Target, a DUF1127 domain-containing protein from Rhodobacterales: MAQVINFPSATTTSGFGHGLFSAIARAVADYRLFLRTLTELRALNDRELRDLGISRYSIREIAYDSVYGR

Starting antibody Fv, with VH and VL each numbered sequentially: VH: QVQLKQSGPGLVQPGGSLSITCTVSGFSLANFNVHWVRQSPGKGLEWLGVIFKDGDSRYNTPFTSRLSINKDNSKSQVFFKMNSLQSNDTAIYYCARVAGKNSILIAYWGQGTLVTVSA VL: DIQMTQSPVILSVSPGERVSFSCRASQSFEPFLHWYQQRTNGSPRLLIKYINQPMSGIPSRFSGSGSGTDFTLSINSVESEDIADYYCQQVTPGTRTFGAGTKLELK

All structures and binding effects here are model predictions, which experiments might not reproduce.

## VH D54N with VL Y50F

VH D54 forms a salt bridge with target R50, and VL Y50 rests against target S66. The mutant is about level by the score, so the starting design remains the current lead. In a shifted pose, VH N54 has no stable contact, while VL F50 still meets target S66. Neither the salt bridge nor the tyrosine hydroxyl appears essential.

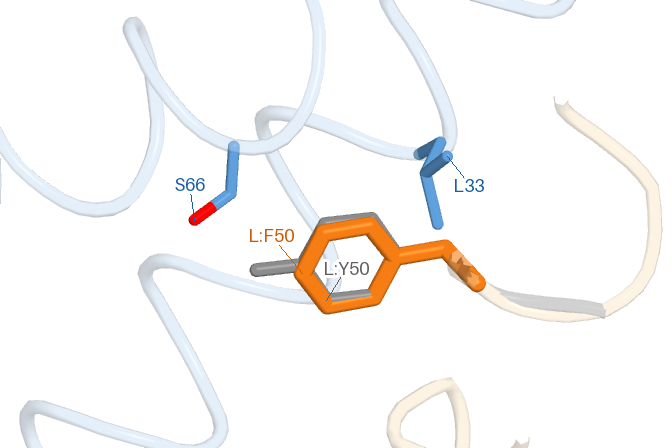
VL Y50F near target L33 and S66, with the old binder overlaid on the new pose (old side chain gray, new orange, target residues blue). In every panel, a dashed line is a polar contact in that particular model; a bond that most other predictions lack is treated as absent in the text.

## VL Y50L

Leucine replaces the ring that touches target S66. Predicted stability is essentially unchanged, and the mutation is not kept. VL L50 reaches target L33, S66 and V67, but the pose moves and VH D54 and D56 lose their salt bridges to target R50. These gains and losses may cancel.

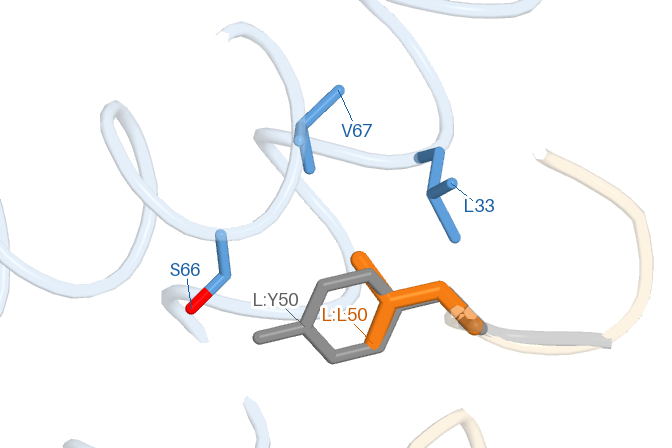
VL Y50L near target L33, S66 and V67, with the old binder overlaid on the new pose.

## VL F32I

VL F32 lies against target T37, L41 and I62. With isoleucine there, the mutant is less likely to bind, by the model, and is dropped. It cannot be placed reliably, so its contacts are unknown. A smaller, branched side chain may cover this largely nonpolar patch less well.

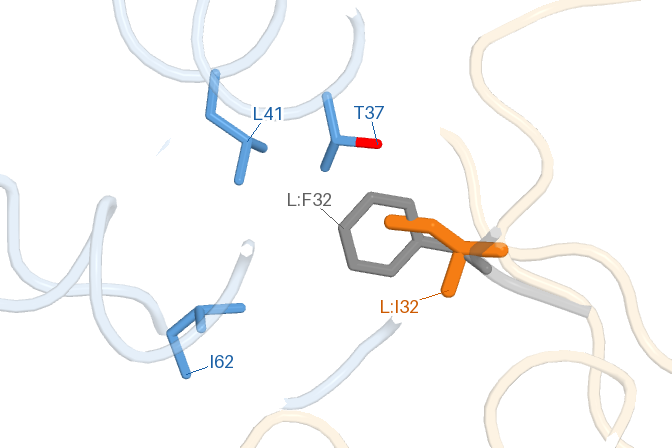
VL F32I overlaid on the earlier pose, beside target T37, L41 and I62.

## VL F32Q

Glutamine replaces the same ring at target T37, L41 and I62. This mutation is predicted to destabilize the complex and is discarded. Again no reliable pose emerges. Since both an aliphatic and a polar replacement fall short, the ring's size and shape probably matter.

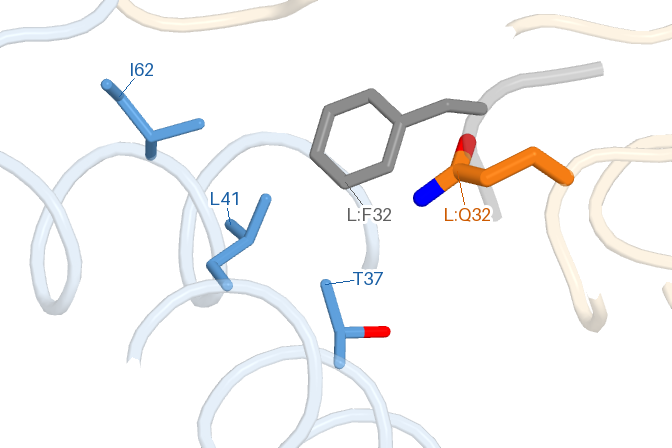
VL F32Q with target T37, L41 and I62.

## VL E30I/Q53K

VL E30 touches target L33 and pairs with R36. VL Q53 hydrogen-bonds to the target backbone at D65 and S66 and contacts G69 and R70. The mutant is far superior by the score and becomes the current lead.

VL I30 now sits against target T37, E40 and L41. VL K53 bonds to the backbone of target V67 and lies along V67, Y68 and G69, while VL K49 gains a bond to the backbone of target R70. Nonpolar packing on the helix and positive charge near the target's C-terminus could both help, but this mutant does not separate them.

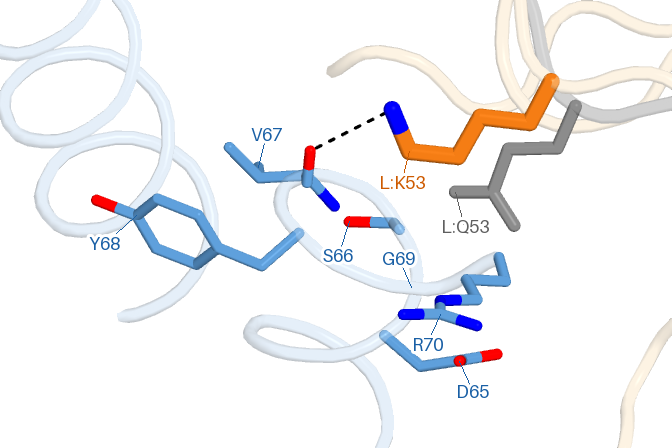
VL Q53K with target D65 through R70.

## VL P31V

In the current lead, VL P31 contacts target L33 and T37. Valine leaves the design about as likely to bind, by the model, and proline is retained. VL V31 keeps target L33 and exchanges T37 for S66, apparently an even trade.

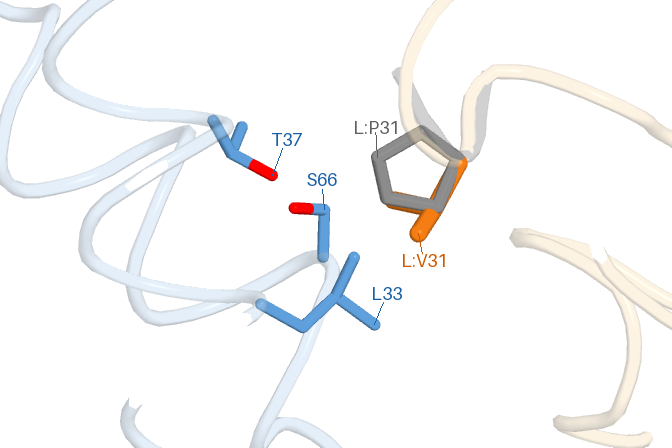
VL P31V with target L33, T37 and S66.

## VL I30L/R96I

VL I30 covers target T37, E40 and L41, whereas VL R96 only grazes target L52. The pair is inferior by the score and is set aside. VL L30 merely brushes target T37 and E40, and VL I96 has no lasting contact. Looser helix packing may contribute, as may the loss of arginine.

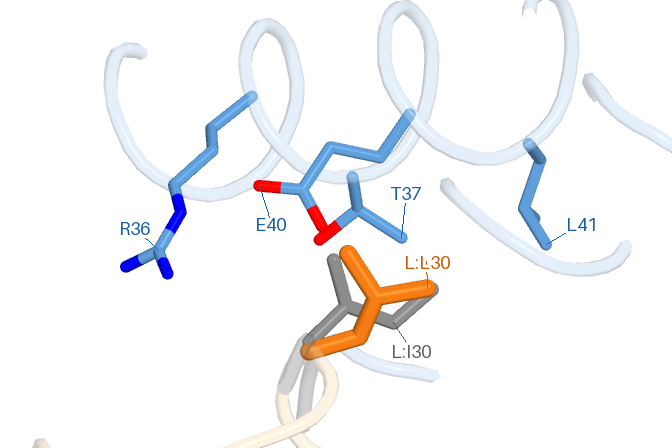
VL I30L with target R36, T37, E40 and L41.

## VH R58K

VH R58 forms a salt bridge with target D51 but lies near the positively charged target R47. Lysine is predicted to stabilize the complex and joins the current lead. VH K58 keeps the bridge, and both it and VH F52 now pack against target D51. Target R47 remains close, so a better fit of the smaller charged group seems likelier than escape from repulsion.

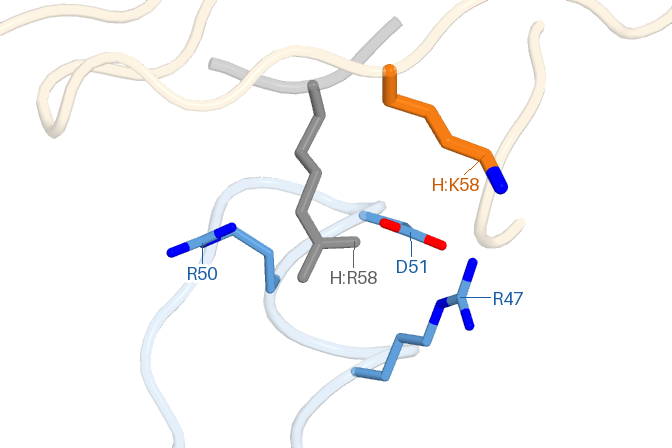
VH R58K with target R47, R50 and D51.

## VH F52Y with VL K49D

VH F52 rests on target R50 and D51, and the framework residue VL K49 on target R70. By the model, this mutant is far less likely to bind, and the current lead stands. VH Y52 adds hydrogen bonds to the backbone of target R50 and D51, but VL D49 disengages, and VL I30 and P31 lose some helix contact. Negative charge near the target's C-terminal carboxylate may be costly, although the tyrosine cannot be excluded as a cause.

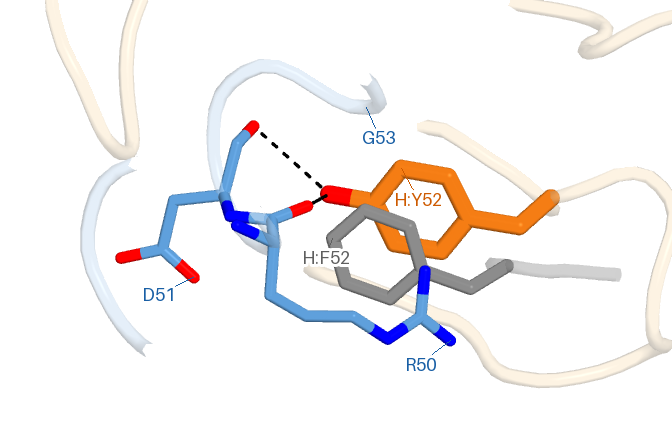
VH F52Y with target R50, D51 and G53.

## VH F52D/S57T

VH F52 contacts target R50 and D51, while VH S57 has no consistent target partner. Superior by the score, the mutant becomes the current lead.

Neither new residue holds a target contact, and VH D54 loses its salt bridge. Elsewhere, VH N102 meets target G53, VH S103 forms a backbone-to-backbone hydrogen bond with target L52, and VL R96 bonds to the backbone of target D51. The benefit seems indirect, with one or both mutations perhaps letting CDR-H3 and CDR-L3 settle closer.

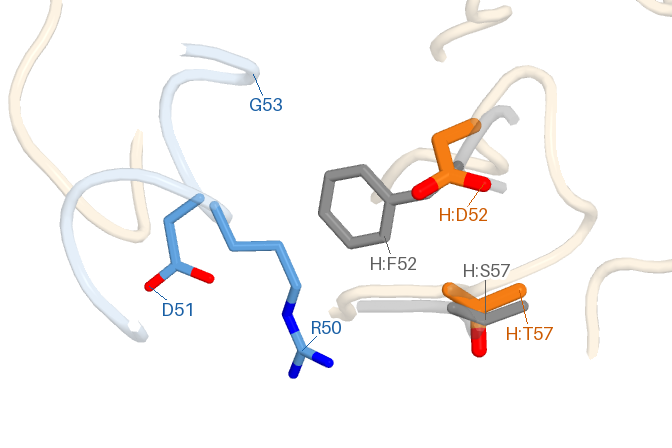
VH F52D/S57T with target R50, D51 and G53.

## VH K58E/N102Q

VH K58 pairs with target D51 near R47, and VH N102 touches target G53 and I54. Together the mutations are predicted to destabilize the complex, and neither is kept. VH E58 forms salt bridges with target R47 and R50 but sits beside the negative D51. VH Q102 moves to target I62, which VL F32 no longer touches. Either the repulsion or the altered packing could outweigh the new bridges.

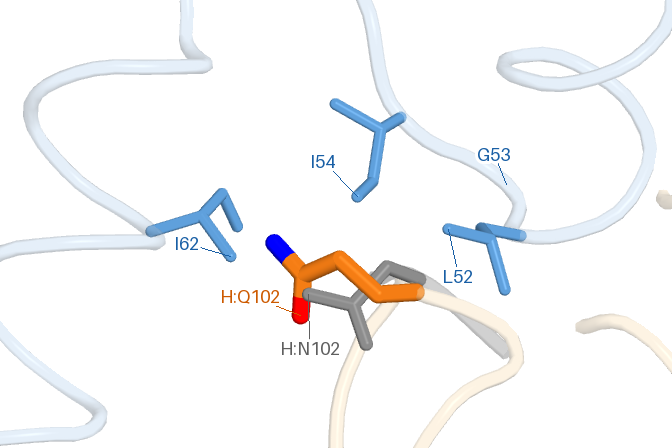
VH N102Q with target L52, G53, I54 and I62.

## VL I30E

The starting glutamate replaces the isoleucine lying on target T37, E40 and L41. This reversion is far inferior by the score, so isoleucine stays. VL E30 recovers its salt bridge to target R36 but gives up that packing, and VH S103 loses its backbone bond. As a single mutation, it suggests that nonpolar contact is worth more here than an ion pair.

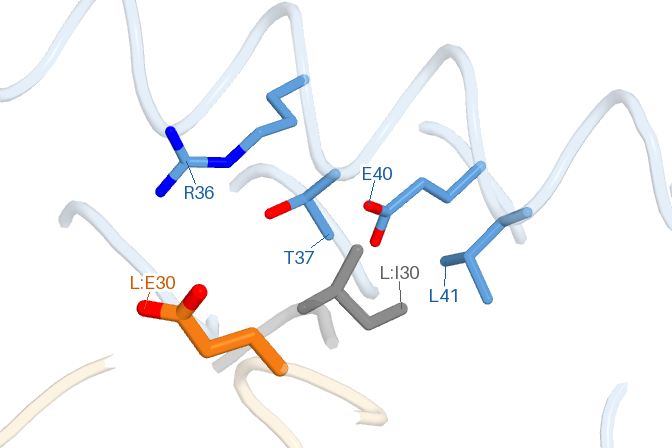
VL I30E with target R36, T37, E40 and L41.

## VL S28T/I30L

VL S28 skims target R36, and VL I30 contacts target T37, E40 and L41. The model makes this mutant less likely to bind, leaving the current lead in place. VL T28 has no stable contact, while VL L30 keeps isoleucine's partners. However, VL P31 loses target T37 and VH S103 its backbone bond. Leucine's different branching may change how the binder sits, but it is never tested alone.

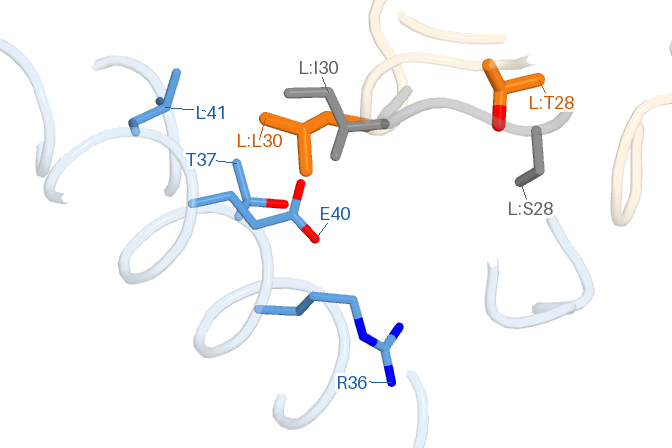
VL S28T/I30L near target R36, T37, E40 and L41, with the old binder overlaid on the new pose.

## VL I30Q/P31V

VL I30 meets target T37, E40 and L41, and VL P31 meets target L33 and T37. The pair is predicted to destabilize the complex greatly and is rejected. VL Q30 hydrogen-bonds to target E40 but leaves T37 and L41, while VL V31 touches target L33 and S66. Because VL P31V alone is neutral in an earlier lead, the polar glutamine is the likelier cause.

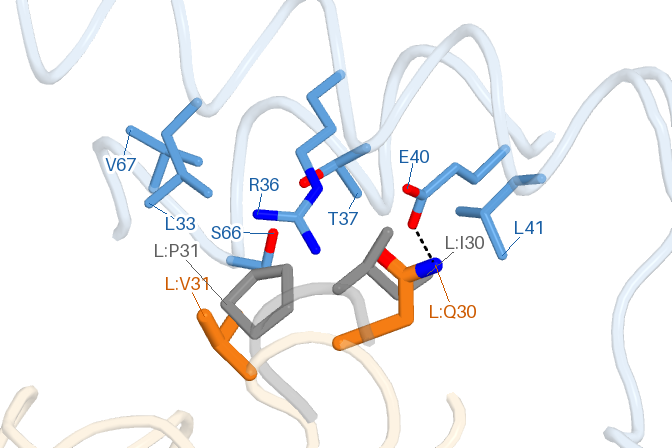
VL I30Q/P31V with target residues including L33, T37, E40, L41 and S66.

## VH S103M with VL F29D

VH S103 shares a backbone hydrogen bond with target L52, and VL F29 lightly touches target R36. The mutant is far inferior by the score and is not adopted. Its pose is too uncertain for contacts to explain the result. Methionine might crowd the interface, or aspartate might disturb the fold of CDR-L1.

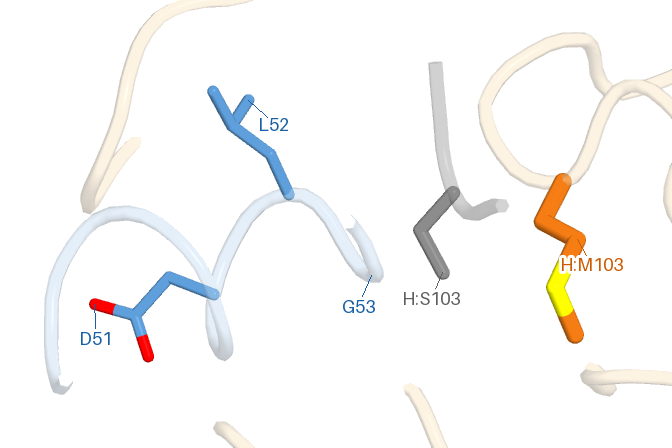
VH S103M overlaid on the earlier pose, beside target D51, L52 and G53.

## Final design

The best design carries VH F52D/S57T/R58K and VL E30I/Q53K. It is far superior to the start by the score, and its interface is modelled with confidence.

Final sequence: VH: QVQLKQSGPGLVQPGGSLSITCTVSGFSLANFNVHWVRQSPGKGLEWLGVIDKDGDTKYNTPFTSRLSINKDNSKSQVFFKMNSLQSNDTAIYYCARVAGKNSILIAYWGQGTLVTVSA VL: DIQMTQSPVILSVSPGERVSFSCRASQSFIPFLHWYQQRTNGSPRLLIKYINKPMSGIPSRFSGSGSGTDFTLSINSVESEDIADYYCQQVTPGTRTFGAGTKLELK

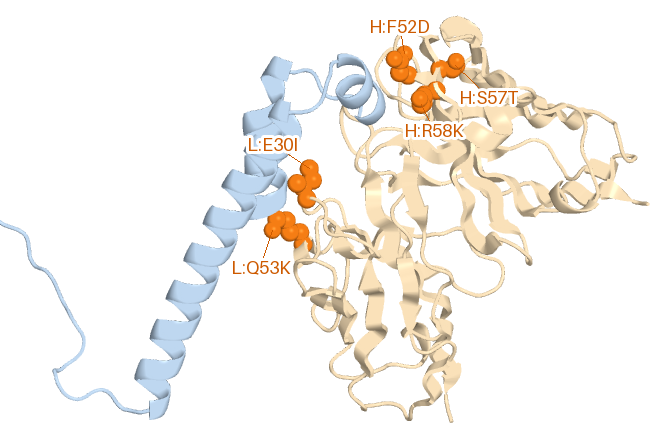
The final complex, with the target pale blue, the binder pale orange and side chains that differ from the start as orange spheres.

## What the target favors

The predictions favor nonpolar CDR-L1 side chains against the target's helices, most clearly isoleucine at VL 30 on target T37, E40 and L41, and phenylalanine at VL 32 on target L41 and I62. VL P93 extends the packing to target L44, E48 and L52, while VL 31 and 50 tolerate the nonpolar alternatives tried.

Around this patch, the model prefers lysine at VH 58, paired with target D51. The best design also engages the target backbone through VL K49 and K53 near the C-terminus and through VL R96 and VH S103 at target D51 and L52, although their separate contributions are untested.

The predictions argue against polar or acidic residues at VL 30 and against removing the ring at VL 32. More tentatively, since the evidence comes from paired mutations, they disfavor leucine at VL 30 and acidic residues at VL 29, VL 49 and VH 58. Extra salt bridges or hydrogen bonds do not appear to compensate for lost helix packing.